# Designing a minibinder against the flavoprotein NrdI

A lone tryptophan, the only one in the target sequence, sat among the acidic side chains of this binding site, with a patch of aromatic and other hydrophobic residues nearby. The target was NrdI from Aerococcaceae, the assembly flavoprotein of class Ib ribonucleoside-diphosphate reductase, and its partner was a helical minibinder of 64 residues. All structures and binding effects described here came from computation, with nothing measured.

Target sequence: MLVYMSVVGNTRAFVNKVDHPKLEITEDNCQEVTVDEDFIAIIPTYDEGTTELMWRFMETGDNAKFCRGVMGGGNRNFAQLFCYTAKDFAEDFQVPLLHMFEFQGSAYDVDLLEKEISKIDNSTHSSR

Starting binder: SDEEAVRIFRGFRRAAREAVKNGDAEAVKKILDEFKAIYDTFPEEMFQFLDGFIAHHEEYLANN

Modelled complex:
Amino acid sequence: MLVYMSVVGNTRAFVNKVDHPKLEITEDNCQEVTVDEDFIAIIPTYDEGTTELMWRFMETGDNAKFCRGVMGGGNRNFAQLFCYTAKDFAEDFQVPLLHMFEFQGSAYDVDLLEKEISKIDNSTHSSR
Amino acid sequence: SDEEAVRIFRGFRRAAREAVKNGDAEAVKKILDEFKAIYDTFPEEMFQFLDGFIAHHEEYLANN
């Protein structure tokens, strides 16, 4: 599953480039929704007031246990602040920072997302 | 350096979030006062994120 938030639509456009189950987190649902399958988090770069809804979601129930990593969206014009929100998310929840992309992502960024999706889908298959 | 400035800002962000999580409004106030005291030492490119950090935690203090 892909769990994401979007402010101006860039992150939503990125995740919509792949055919995989998606859950958008909003102010209205961040403390109401729980997940029961592994997911990749996808978060844009914004201040605390804007992005804390993703932290609230992670702190709801057992959601954090299912997160396998995070991808960050940003703008390289912010130089050293590029994707700092995703970097903080990865550090705070002790999950891998899987990739960083600009705006709505390129074909290369989509290819990396699909590779990460394949990893979590394969890891959910039981084998003896 | 800009790398140092980002590291310092992210440290304040982490400390403030922990204080909020603990319900410690006095710690949030202290962190915010210390941050404001060094605000002008940050690169101007960061100000929009610094302003958002300040506004968010001032709103917290107003409600707690």

In the starting model, helix 1 of the binder presented Arg10, Arg13, Arg14 and Arg17 to the target's acidic Glu48, Asp88, Glu91 and Asp92, with Arg17 also resting on the tryptophan, Trp55. Binder residues Val6 and Phe9, together with Met46 and Phe49 from helix 3, covered the target's Tyr46, Phe78, Leu81 and Tyr84. Each design was made from the best one so far, called the parent sequence, and compared with it.

Design 1. With histidine in place of Arg10 and serine in place of Arg13, the binder was predicted to hold the target less tightly. Both helix 1 arginines had formed salt bridges with the target's Asp88, while Arg10 also reached Glu91 and Arg13 reached Glu48 and Asp92. The variant could not be placed reliably on the target. Shorter, largely neutral side chains probably gave up those charge pairs, though the cost could not be divided between the two changes.

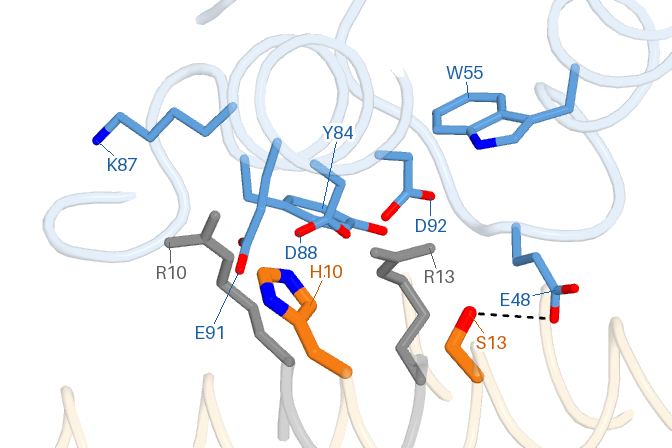
Histidine in place of Arg10 and serine in place of Arg13, with old side chains gray, new ones orange, and target residues including Glu48, Asp88, Glu91 and Asp92 blue. The close-ups each come from a single predicted structure, whose polar contacts are dashed; the discussion ignores those that don't recur across predictions.

Design 2. Given methionine in place of Phe53, the modelled binder engaged the target far more readily. This helix 3 position only grazed the target's Glu48, both before and after, so the contacts did not explain the gain. A flexible methionine may have let the binder's helices settle together more comfortably, but that was conjecture. This design became the parent sequence.

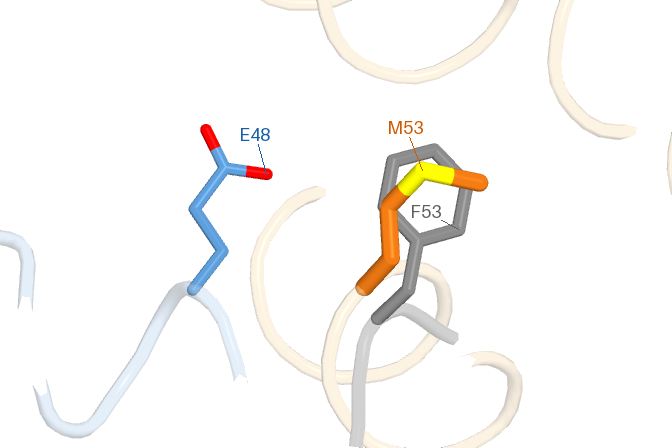
Methionine in place of the binder's Phe53, beside the target's Glu48.

Design 3. Lysine in place of Glu3 strengthened predicted binding. Near the start of helix 1, the glutamate had rested against the target's Gln80, which the lysine hardly reached. Since no contact was gained, a plausible reason was the removal of a negative charge from a binder approaching an acidic surface. Lys3 was carried forward alongside Met53.

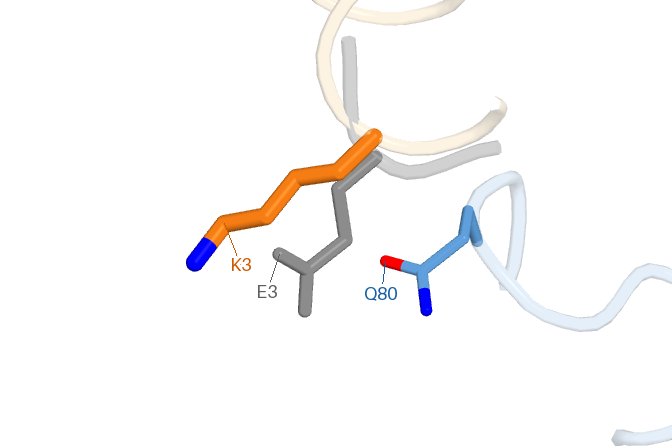
Lysine in place of the binder's Glu3, with the target's Gln80.

Design 4. In the modelled complex, the variant with glutamate in place of Arg14 bound far less favorably than the parent sequence. From helix 1, the arginine had made salt bridges with the target's Asp88, Glu91 and Asp92. No dependable arrangement emerged for the variant, probably because reversing the charge turned attraction to those carboxylates into repulsion. Arg14 stayed.

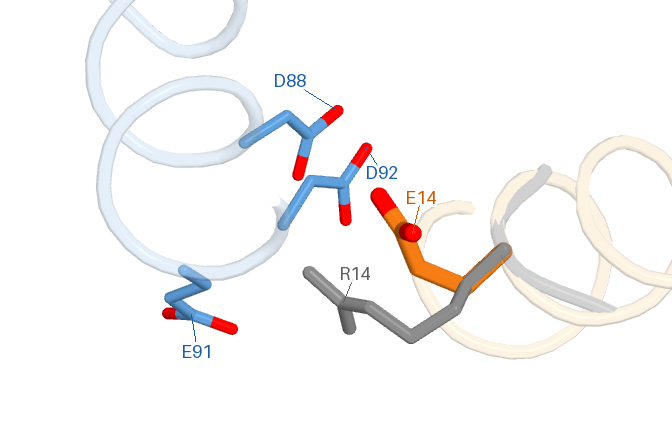
Glutamate in place of Arg14, with the variant laid onto the parent's pose near the target's Asp88, Glu91 and Asp92.

Design 5. The variant with phenylalanine in place of Arg10 lost a great deal of predicted affinity. In the parent sequence, this arginine lay against the target's Tyr84 and Asp88 while pairing its charge with Asp88 and Glu91. An aromatic ring might suit a neighboring tyrosine, but it cannot make salt bridges, and their loss was the likely problem. The variant's position on the target was uncertain, and the change was dropped.

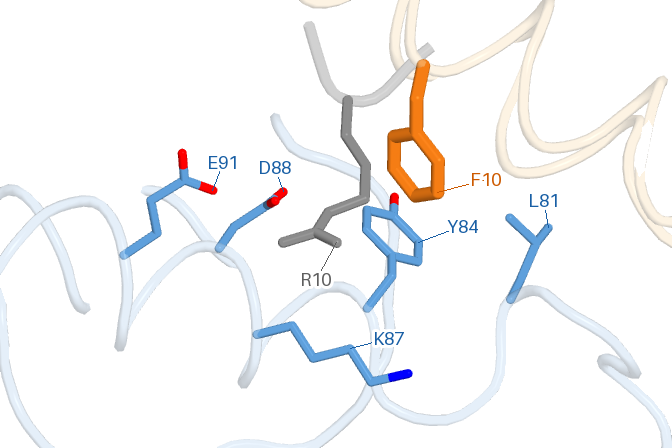
Phenylalanine in place of Arg10, among target residues including Tyr84, Asp88 and Glu91.

Design 6. With serine in place of Lys3 and tyrosine in place of Phe9, the binder was expected to bind much less tightly. Lys3 had only brushed the target's Gln80, whereas Phe9, further along helix 1, had nestled against Leu81 and Tyr84. Pushing a hydroxyl group into that hydrophobic contact could have been costly. However, there was no trustworthy complex to inspect, and neither change was tested alone. Both were discarded.

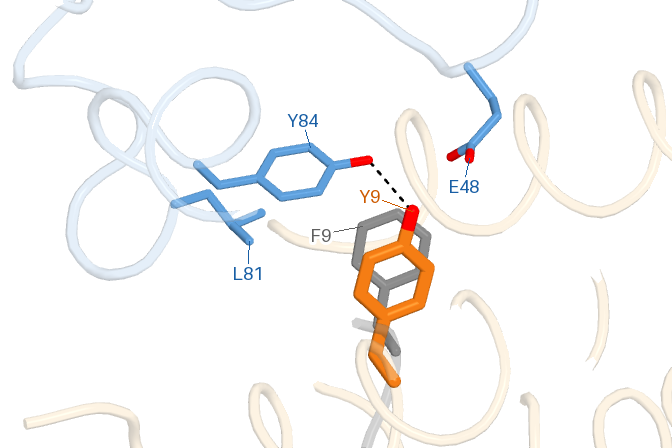
Tyrosine in place of the binder's Phe9, with the target's Glu48, Leu81 and Tyr84.

Design 7. Carrying tyrosine in place of Arg10, the binder was computed to bind far less readily. Unlike phenylalanine, tyrosine can donate a hydrogen bond to a carboxylate, but that was apparently no substitute for arginine's salt bridges to the target's Asp88 and Glu91. The prediction left the binding geometry unresolved, and the parent sequence stood.

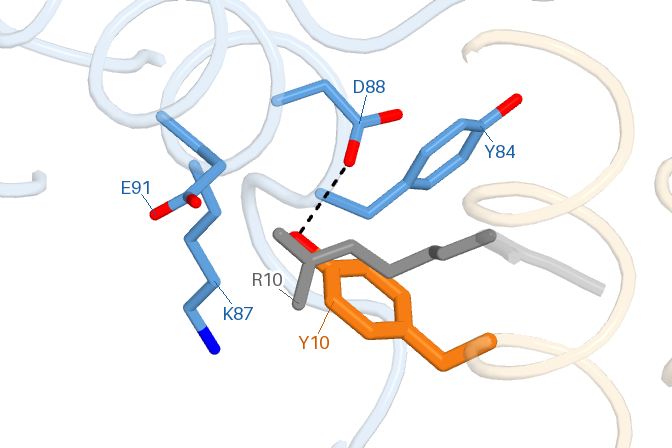
Tyrosine in place of Arg10, near the target's Tyr84, Lys87, Asp88 and Glu91.

Design 8. Arginine in place of Lys3, together with glutamine in place of Arg13, sharply weakened predicted binding and left no convincing placement. The first change preserved a positive charge at the rim, near the target's Gln80. The second removed the charge that had paired with the target's Glu48, Asp88 and Asp92. That made the loss of Arg13 the likelier cause, although this pair could not prove it. Neither change was kept.

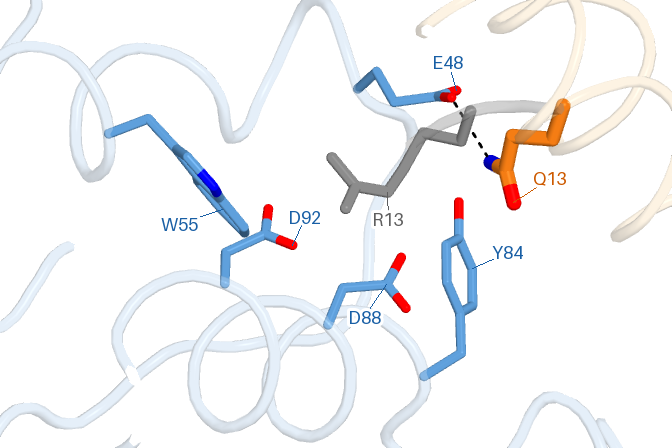
Glutamine in place of Arg13, with target residues including Glu48, Asp88 and Asp92.

Design 9. Modelled with the target, the variant with tryptophan in place of Phe9 and aspartate in place of Arg10 bound much less favorably than the parent sequence. Its contacts could not be assigned with confidence, but the old ones suggested two problems. The larger ring may have crowded the target's Leu81 and Tyr84, and the aspartate would have faced like charges on Asp88 and Glu91. Either could have contributed, and both were set aside.

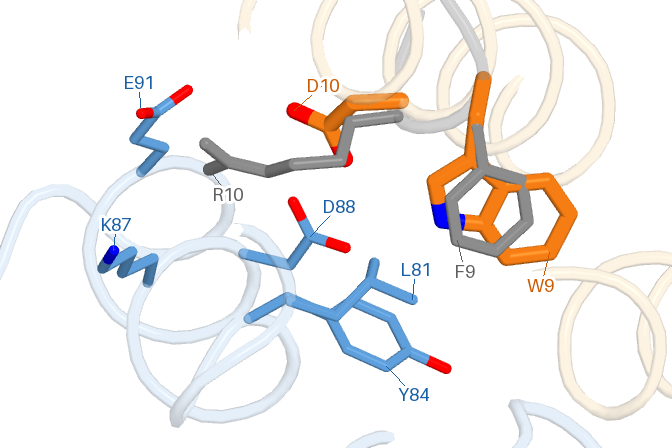
Tryptophan in place of Phe9 and aspartate in place of Arg10, laid onto the parent's pose beside target residues including Leu81, Tyr84, Asp88 and Glu91.

Design 10. The variant with tyrosine in place of Phe49 lost predicted affinity. From helix 3, the phenylalanine had pressed against the target's Tyr46, Phe78, Leu81 and Tyr84. Tyrosine kept all of those neighbors and added Asp47, so touching more of the target did not ensure a better design. Perhaps the hydroxyl paid more for leaving water than it recovered in this largely nonpolar setting. Phe49 was retained.

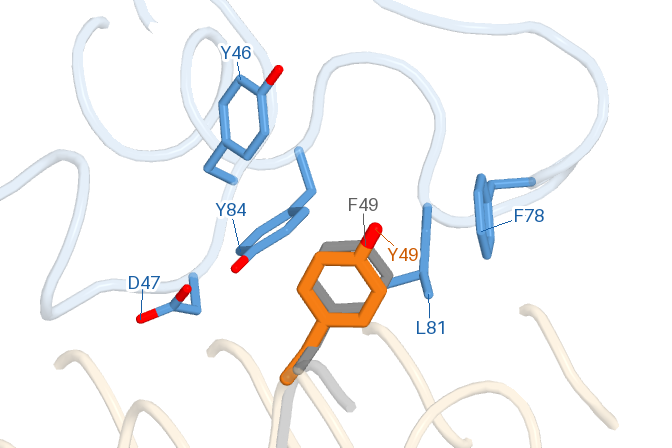
Tyrosine in place of Phe49, among the target's Tyr46, Asp47, Phe78, Leu81 and Tyr84.

Design 11. With isoleucine in place of Arg10, the binder was predicted to attach far less tightly, and its orientation was unclear. A short, branched hydrocarbon offered nothing to replace the salt bridges with the target's Asp88 and Glu91. Taken with the phenylalanine and tyrosine results, this suggested that position 10 needed charge and reach as well as a surface to lay against the target's Tyr84. The arginine stayed.

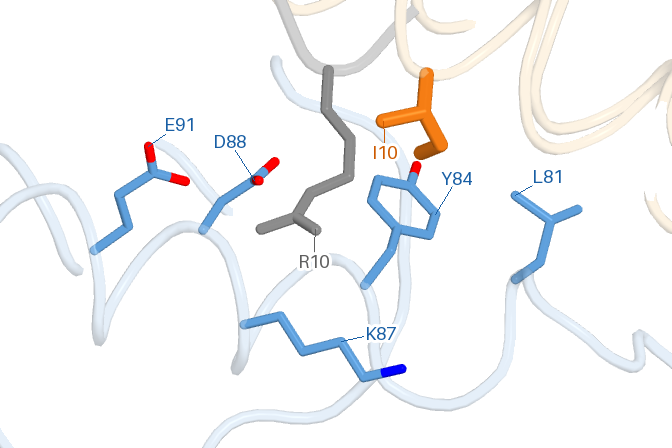
Isoleucine in place of Arg10, with target residues including Leu81, Tyr84, Asp88 and Glu91.

Design 12. Given serine in place of Asp2 and methionine in place of Glu45, the modelled binder bound the target more readily. Position 2, in helix 1, skimmed the target's Gln80 with either side chain. In helix 3, Glu45 had made no lasting contact, whereas Met45 settled against the target's Phe78. The wider hydrophobic contact may have helped, as may shedding two negative charges, so neither change could take sole credit. Both entered the parent sequence.

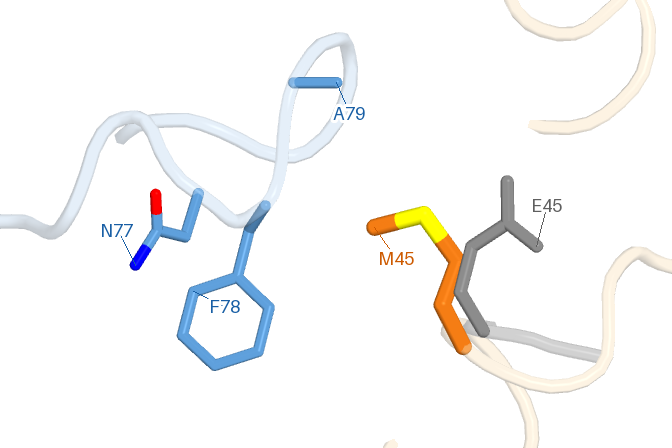
Methionine in place of the binder's Glu45, beside the target's Asn77, Phe78 and Ala79.

Design 13. Glutamate in place of Arg14, now tried in the updated parent sequence, again greatly weakened computed binding. Here the arginine had leaned on the target's Glu91 and formed salt bridges with Glu91 and Asp92. The variant had no well-defined binding position and was rejected. The newly added Ser2 and Met45 evidently could not offset a reversed charge facing the acidic patch.

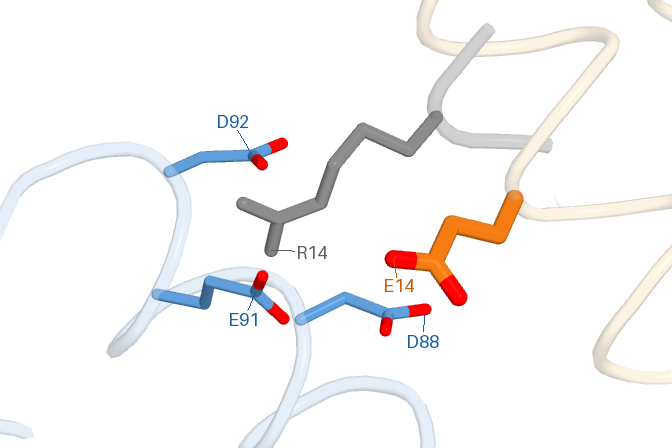
Glutamate in place of Arg14, with the target's Asp88, Glu91 and Asp92.

Design 14. In the computed complex, the variant with lysine in place of the binder's Glu59 bound about as favorably as the parent sequence. Neither side chain at this helix 3 position kept up any contact with the target. Elsewhere, the binder's Arg17 gained a salt bridge to the target's Asp92, without a clear overall benefit. Simply making the binder more positive therefore seemed insufficient, and the change was not adopted.

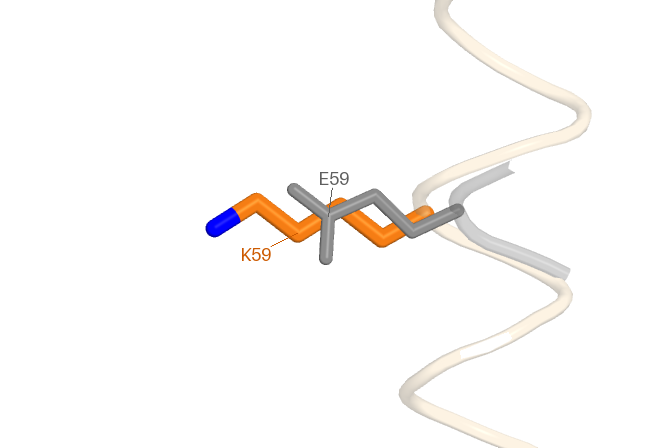
Lysine in place of the binder's Glu59, with no target residue close enough to be drawn.

Design 15. The variant with arginine in place of His57 suffered a large drop in predicted affinity. This helix 3 histidine had made only glancing contact with the target's Glu48, and the variant could not be positioned with any certainty. Arginine near a glutamate might have seemed a good match, and the contacts did not account for the loss. His57 remained.

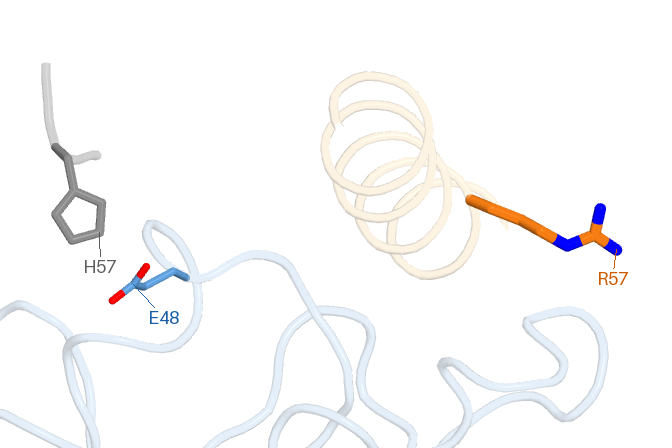
Arginine in place of His57, with the variant laid onto the parent's pose near the target's Glu48.

Design 16. With isoleucine in place of Lys3, the binder was predicted to hold the target about as tightly as before. In this parent sequence the lysine rested on the target's Gln80, and isoleucine did the same. That a neutral residue served equally well supported the idea that the earlier gain here came mostly from removing glutamate. Lys3 was kept.

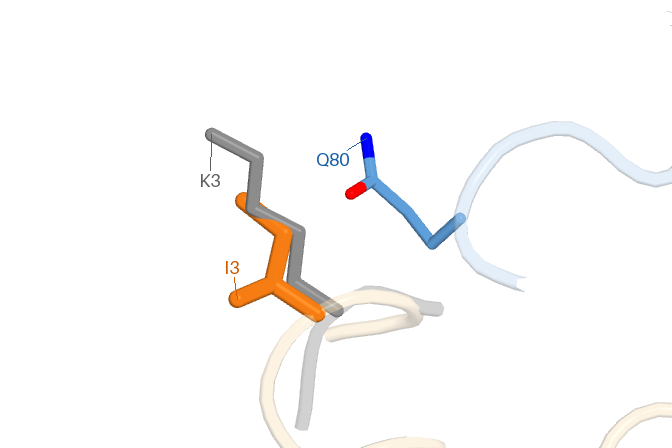
Isoleucine in place of the binder's Lys3, next to the target's Gln80.

The best overall was design 12, which combined serine in place of Asp2, lysine in place of Glu3, and methionine in place of both Glu45 and Phe53. It was predicted to bind far better than the starting binder, and its interface was modelled with confidence.

Final binder: SSKEAVRIFRGFRRAAREAVKNGDAEAVKKILDEFKAIYDTFPEMMFQFLDGMIAHHEEYLANN

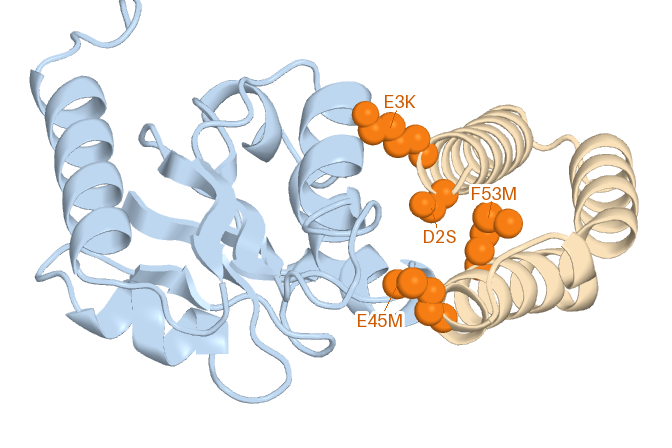
The whole final complex, with the target pale blue, the binder pale orange, and side chains that differ from the start shown as orange spheres.

Taken together, the predictions favored long, positively charged side chains on helix 1, facing the target's Glu48, Asp88, Glu91 and Asp92. Arg10, Arg13 and Arg14 carried this part of the interface, and every design that replaced one fared worse, although Arg13 was never changed alone. Arg17, which went untested, lay on the target's Trp55 and paired with its Glu52 and Glu59 in the final model.

Beside these charges, the favored binder offered a nonpolar surface. Phe9 met the target's Leu81 and Tyr84, and Phe49 met those residues plus Tyr46 and Phe78. Val6 and Met46 also covered Leu81, while Met45 reached Phe78. At the margins, the predictions preferred lysine or isoleucine at binder position 3 and, for reasons the contacts left open, methionine over phenylalanine at 53 and histidine over arginine at 57. They argued against neutral or acidic replacements for the central arginines, against a hydroxyl on the ring at position 49 and, less certainly, against a larger or more polar ring at position 9.